User: The target is the ribosomal processing cysteine protease Prp from Eubacteriales.

Target sequence: MIKITIYRNADKQYVRLHCIGHAGFARAGEDIVCAGVSALVINTLNAMEKLTDETFEADTDQTSGLIDVRFQTPVRHDGKLLLDTLVLGLQDIQNQYGTDYSLLTFKEV

Starting binder, a 66-residue minibinder: HNRISPRQMYDLQVGLLEDMLSIRASREEELAENGPTPEVLGLLEILEGMIAVQEVNVEDQKEELN

Predicted complex (target, then binder):
């Protein structure tokens, strides 16, 4: 299972993305969906780095599958579009396959 | 300035590829044990496509380490 927590401020602006776990933690039969979730998260992070000027710090750990991205300022137009796109994809996966493969949670900070 | 280092991104991309390869091995064992079904064969075809793309992503990111 992969757990994704998206942190937004009171104005609904993205301030942090926290992911833990990866497809290697999944049981047989569940693992390909988890690989798709990981691909979406990693692609979005790569796009944030290469295609936007967003300011953030990122911590990663391969063993736990940690990806923890903390935006130094609330995410602006281009970063918001990328993160909205990620949320759309993660919500669609969760709606189709339930929360056994991925769990998307929102928190206000 | 890189907010995710080329090394961090490379390690993420490799980890995903390793997961995909492990999934392929698991599905191939299922195929060998239970025999082919349209479902398992279809999943393997999709997974091979994902692996091919991810191999390119890993190679591209590896060149950024230089």
């Amino acid at each position: 299972m992969i757990k994704i927590t998206i942190y937004r401020n009171a104005d609904k602006q993205y301030v942090r993305l926290h992911c833990i776990g990866h497809a290697g933690f999944a049981r047989a039969g569940e693992d390909i969906v988890c690989a798709g979730v990981s691909a979406l998260v990693i692609n979005t992070l790569n796009a944030m780095e290469k295609l936007t000027d967003e300011t953030f710090e990122a911590d990663t750990d391969q063993t736990s599958g940690l990806i923890d991205v903390r935006f130094q300022t609330p995410v602006r137009h281009d970063g918001k579009l990328l993160l909205d796109t990620l949320v759309l994809g993660l919500q669609d996966i969760q709606n189709q396959y339930g929360t056994d493969y991925s769990l998307l949670t929102f928190k206000e900070v | 300035h890189n907010r995710i280092s080329p090394r961090q991104m490379y390690d993420l991309q490799v980890g995903l590829l390793e997961d995909m390869l492990s999934i392929r091995a698991s599905r191939e064992e299922e195929l060998a044990e239970n025999g082919p079904t349209p479902e398992v064969l279809g999943l393997l075809e999709i997974l091979e496509g994902m692996i091919a793309v991810q191999e390119v992503n890993v190679e591209d990111q590896k060149e950024e380490l230089n």

Where does it sit?

Reply: It lies along a helical stretch of the target that includes I32, A35, I42 and L45, between a loop carrying H22 and a strand carrying F56. All structures and outcomes here are model predictions, and none is an experimental measurement. Changed residues are the binder's, and the partners they touch are the target's. Each step builds on the incumbent, the best design so far, and is compared with it.

User: What does R3G+V14A do?

Reply: R3, in the binder's opening loop, forms a salt bridge with target E49 and hydrogen bonds to the nearby backbone; V14 has no lasting contact. Predicted affinity increases, making this the incumbent. G3 pairs its backbone with target F56, and binder N2 and I4 gain hydrogen bonds. Glycine's flexibility may let the loop settle against the strand, though V14A could contribute.

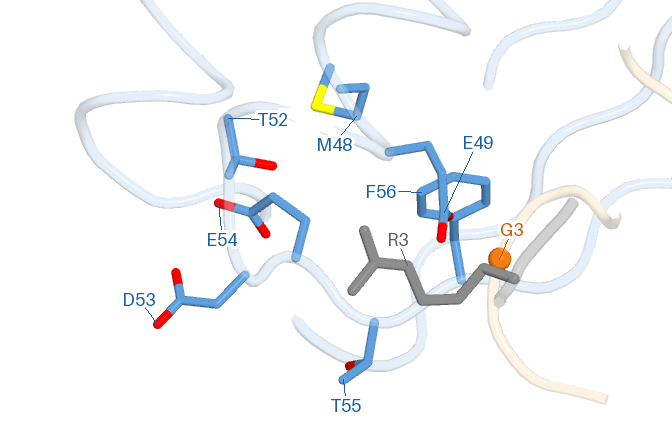
R3G near target E49 and F56, with the old side chain gray, the new one orange and target residues blue. Only one of the repeated predictions is pictured each time, with dashes for its possible hydrogen bonds; the text follows the consensus of the predictions, so the two can differ.

User: And M9I+L12I?

Reply: Both sit in the first helix: M9 rests on target I42, L45 and N46, and L12 on I42, T60 and I67. Computed binding goes down sharply, leaving no reliable placement. Isoleucine branches close to the backbone and may fit this surface poorly.

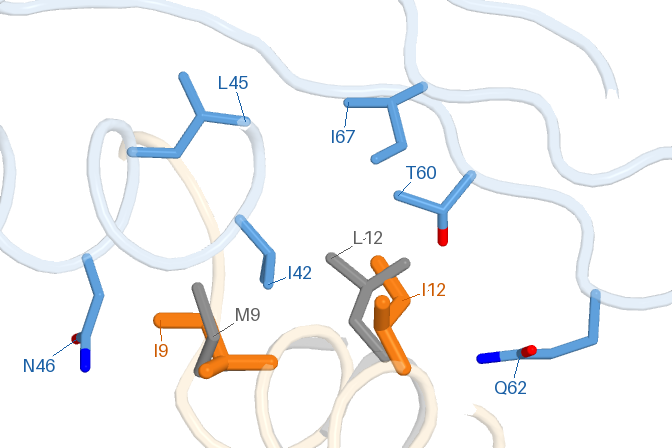
M9I and L12I with target I42, L45 and I67.

User: What about M9I+Q13Y?

Reply: M9 spans its three partners, while Q13 touches target I42. Predicted affinity decreases. Y13 adds a hydrogen bond to N46, but I9 touches only N46, and the opening loop loses contacts. Methionine's reach is probably missed.

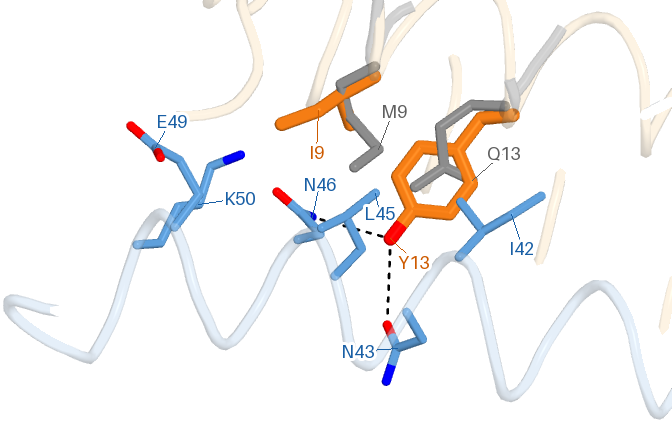
M9I and Q13Y with target I42, L45 and N46.

User: How does D19E+Q61A fare?

Reply: D19, in the first helix, hydrogen bonds to target H22; Q61, in the second, to K50. Computed binding goes up, and both changes carry forward. E19 keeps its bond, rests against H22 and reaches the A23 backbone, while A61 loses contact. Glutamate's extra length may help, but neither change is tested alone.

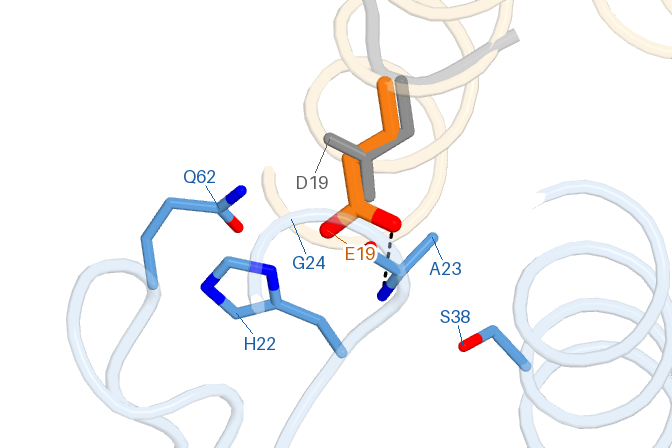
D19E beside target H22 and A23.

User: What happens with I4D+R27F?

Reply: I4 lies against target L45, E49 and F56, and R27 forms a salt bridge with D31. There is a large decrease in predicted affinity, and the binder's position becomes uncertain. Aspartate in a largely nonpolar spot beside E49 is a plausible cause, as is the lost bridge.

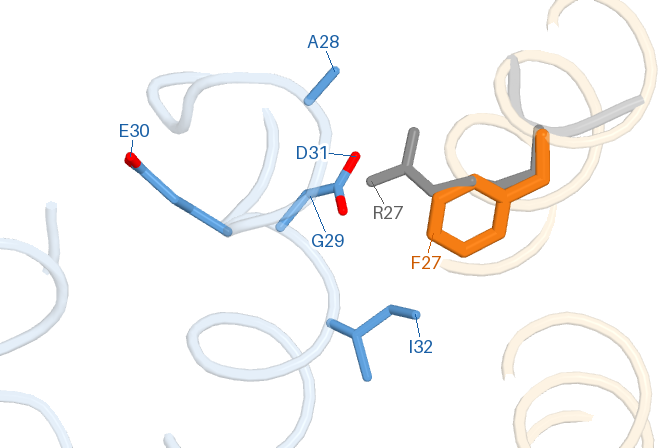
R27F overlaid on the incumbent's pose, near target D31 and I32.

User: And L12V+E19H?

Reply: L12 nestles among target I42, T60 and I67, and E19 bonds to H22 and A23. Computed binding goes down steeply, with no dependable pose. Valine may underfill the pocket, and histidine may not reproduce glutamate's bonds.

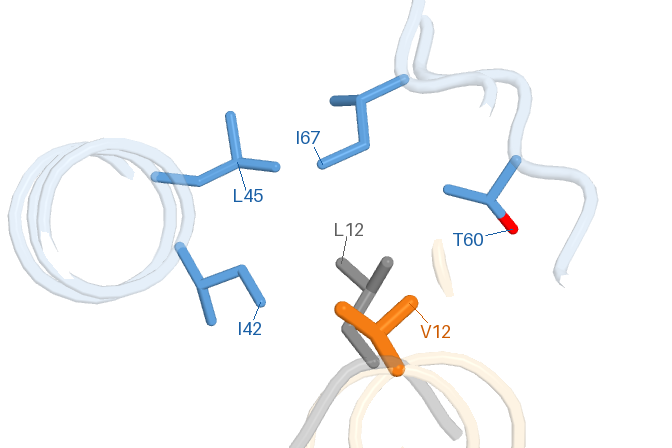
L12V overlaid on the incumbent's pose, near target I42, T60 and I67.

User: What of L16Q+M50Y?

Reply: L16, in the first helix, covers target A35, S38, A39 and I42; M50, in the second, meets I32 and A35. Predicted affinity decreases greatly. Q16 bonds to the A35 backbone but covers less, and Y50 only grazes I32 and G36. One hydrogen bond probably cannot replace the nonpolar fit.

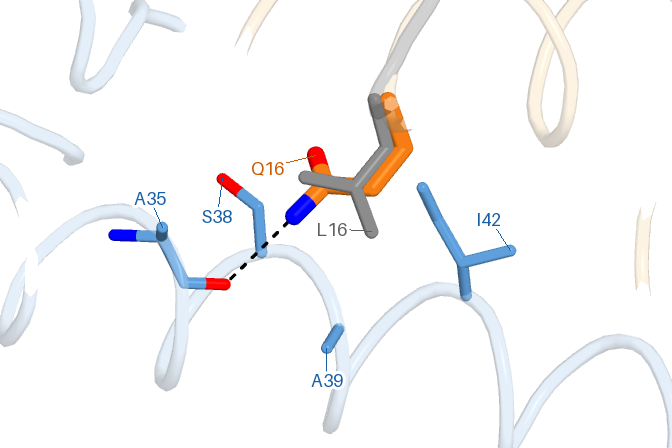
L16Q with target A35, S38, A39 and I42.

User: How about L12P+I23L?

Reply: L12 occupies its pocket by target I42, and I23 leans on D31 and I32. Computed binding goes far down, and no trustworthy pose emerges. Proline lacks the backbone hydrogen a helix needs, so it is the likelier cause.

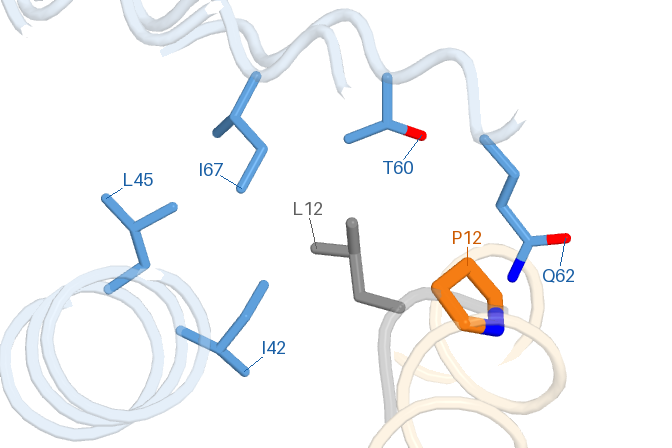
L12P with target I42, T60 and I67.

User: What does H1R+R27Y give?

Reply: H1 has no stable partner, while R27 touches target A28 and bridges to D31. Predicted affinity is about the same, so the incumbent stays. R1 only brushes the target. Y27 lies against A28, D31 and I32 and hydrogen bonds to G29 and D31, perhaps offsetting the lost charge pair.

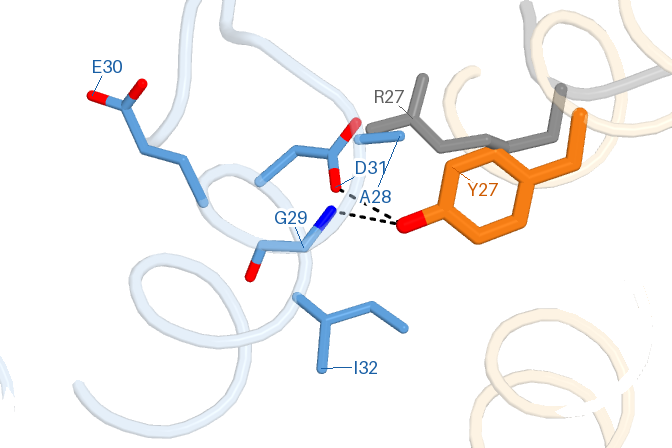
R27Y with target A28, G29, D31 and I32.

User: And H1Y+L16Y?

Reply: H1 is unengaged, and L16 covers the patch around target A39. The step brings a large decrease in predicted affinity. Y1 gains contacts around F56, and Y16 keeps leucine's partners, but binder Q13 and M50 lose theirs. The bulky ring at position 16 may prop the helices away.

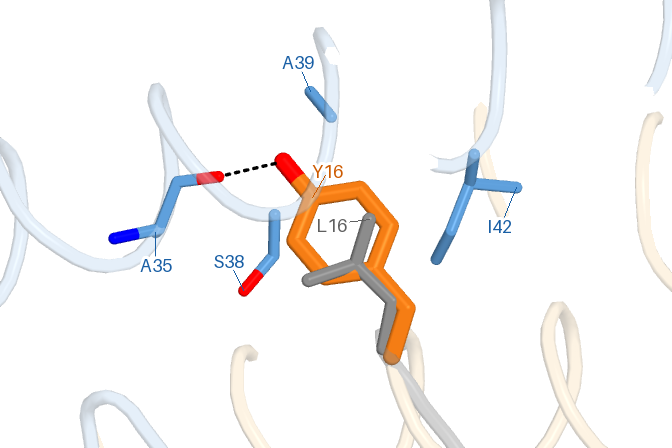
L16Y with target A35, S38, A39 and I42.

User: What about I4L+I23V?

Reply: I4 touches target L45, E49 and F56, with a backbone bond to E49; I23 touches D31 and I32. Computed binding goes down. V23 keeps both partners, whereas L4 gives up E49 and F56 and picks up A58. Side-chain shape at position 4 probably helps seat the loop.

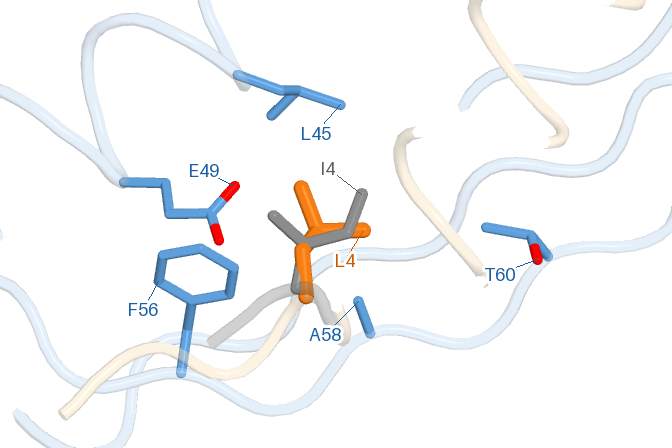
I4L with target L45, E49, F56 and A58.

User: How does H1N+G3I turn out?

Reply: H1 holds nothing steadily, and G3 pairs with the target's F56 backbone. Predicted affinity decreases substantially. N1 skims the surface, and I3 rests on F56 and E57, but the backbone bonds from positions 3 and 4 disappear. The loop seems to need glycine's freedom.

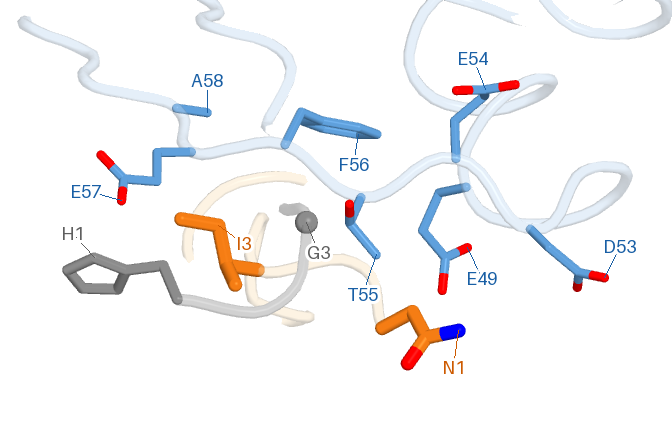
H1N and G3I with target E49, F56 and E57.

User: What does L43D+E64D do?

Reply: Both lie in the second helix, where L43 touches target I32 and E64 only just reaches K50. Computed binding goes up, giving a new incumbent. D43 still touches I32, binder L47 joins it, and D64 forms a salt bridge with K50. That bridge may explain the gain, though the changes are not separated.

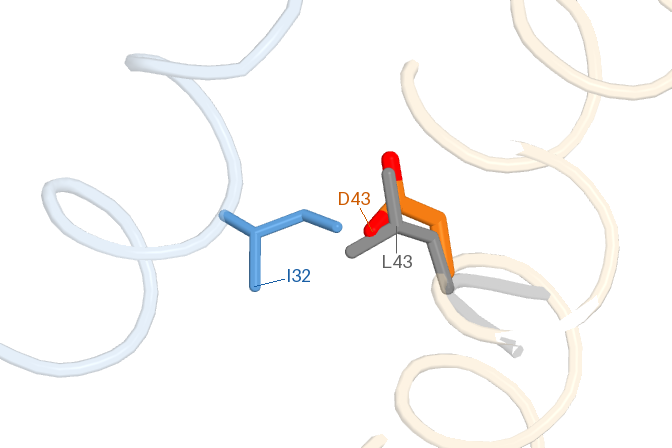
L43D beside target I32.

User: And R7Q+D43E?

Reply: R7 has no regular partner, and D43 meets target I32. Predicted affinity is essentially unchanged, and the incumbent stands. Q7 remains free and E43 still meets I32, suggesting that either acid fits there.

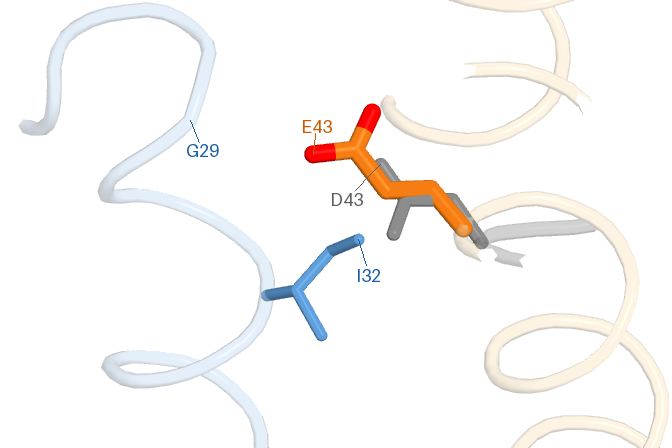
D43E near target G29 and I32.

User: What about M9R+D11E?

Reply: M9 rests on target I42, L45 and N46, and D11 makes a backbone bond with Q62. Down goes computed binding, by a wide margin. R9 leaves its patch for the like-charged K50, and E11 hardly reaches Q62. Lost packing is a likely cause, perhaps compounded by repulsion.

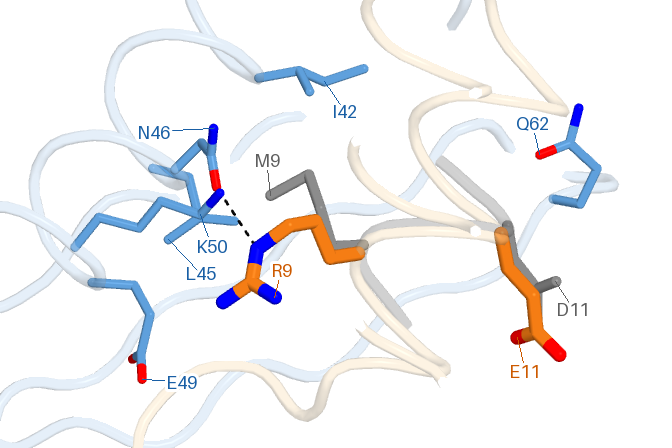
M9R and D11E with target L45, K50 and Q62.

User: How does E19I+R27T fare?

Reply: E19 now simply rests against target H22, and R27 bridges to D31. Predicted affinity decreases sharply, with no credible placement. Removing both long, charged side chains may release this end of the helix.

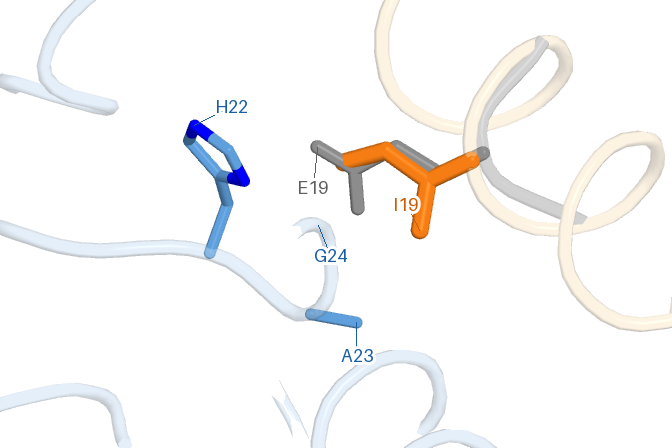
E19I overlaid on the incumbent's pose, near target H22 and A23.

User: And L16K+I46M?

Reply: L16 covers its four target partners, while I46 grazes I32. Computed binding goes down heavily. M46 settles on I32 and K16 bonds to S38, but A35 and A39 lose their contact with position 16. A charge probably suits this mostly nonpolar patch poorly.

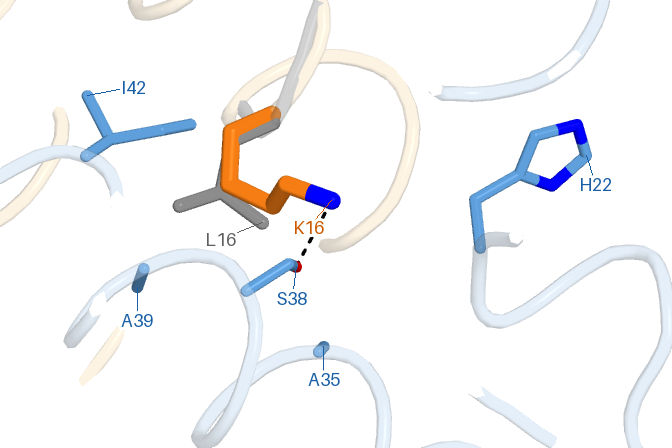
L16K with target A35, S38, A39 and I42.

User: What happens with N2M+M9E?

Reply: N2 lightly touches target E49 and F56, and M9 sits on I42, L45 and N46. A large decrease in predicted affinity follows. M2 meets T55 and Q72, while E9 bridges to K50 but abandons I42 and L45. Since either charge at position 9 accompanies a loss, nonpolar packing appears to matter more.

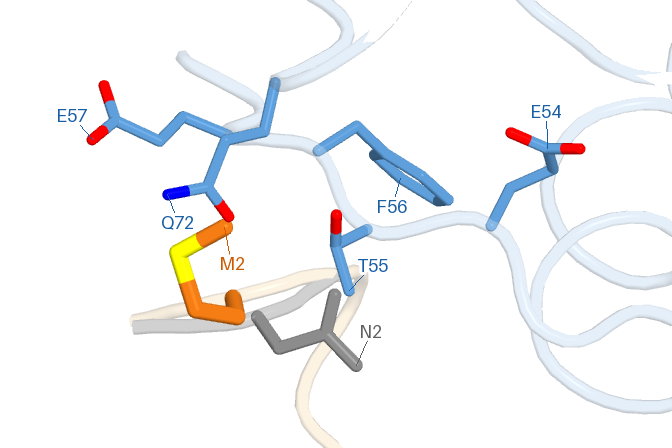
N2M with target T55, F56 and Q72.

User: What of M9N+E19Y?

Reply: M9 holds that same patch, and E19 lies against target H22. Computed binding goes down markedly, and the pose is unresolved. Asparagine may be too short and polar, although tyrosine's bulk could also interfere.

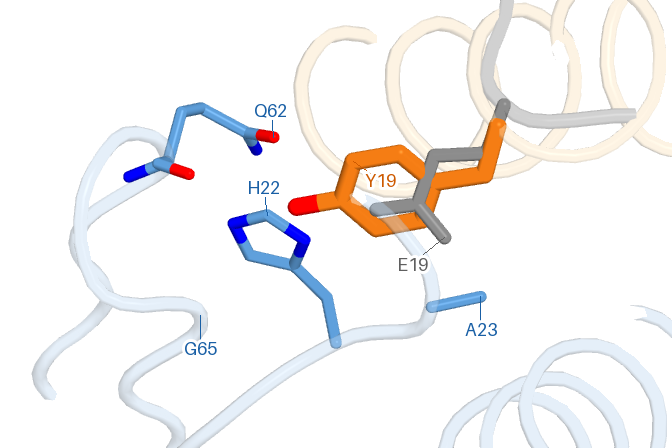
E19Y overlaid on the incumbent's pose, near target H22 and A23.

User: Which design comes out best?

Reply: The one carrying R3G+V14A+D19E+Q61A+L43D+E64D. Its predicted affinity is far higher than the start's, and its interface is modelled with confidence.

Final sequence: HNGISPRQMYDLQAGLLEEMLSIRASREEELAENGPTPEVLGDLEILEGMIAVQEVNVEDAKEDLN

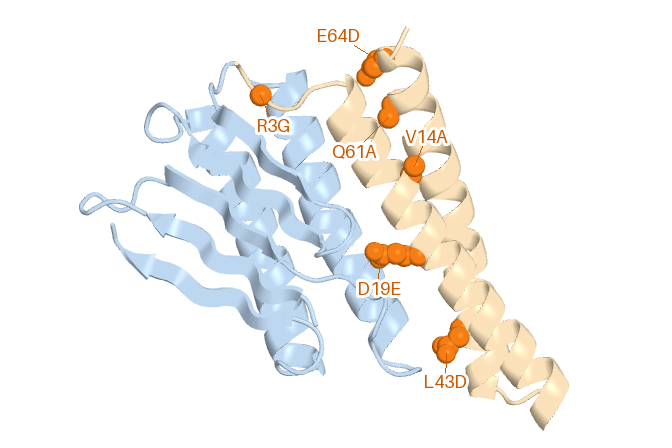
The whole final complex, with the target pale blue, the binder pale orange and side chains that differ from the start as orange spheres.

User: So what does this target want from a binder?

Reply: The predictions favor a nonpolar core on the binder's first helix: long, flexible M9 over target I42 and L45, L12 among I42, T60 and I67, and L16 over A35 and A39. In the opening loop, they favor G3 for backbone pairing with target F56 and I4 against L45 and F56. On the second helix, binder L47 and M50 cover target I32.

Around the edges, they favor binder E19 beside target H22, arginine or possibly tyrosine at position 27 facing D31, and D64 opposite K50. Position 43 accepts either acid.

Changes come in pairs, so individual blame remains an inference. Still, the predictions argue against charged or short polar side chains in the core, branching near the backbone at 9 or 12, proline at 12, a bulky ring at 16, and giving up nonpolar packing for an isolated hydrogen bond or salt bridge.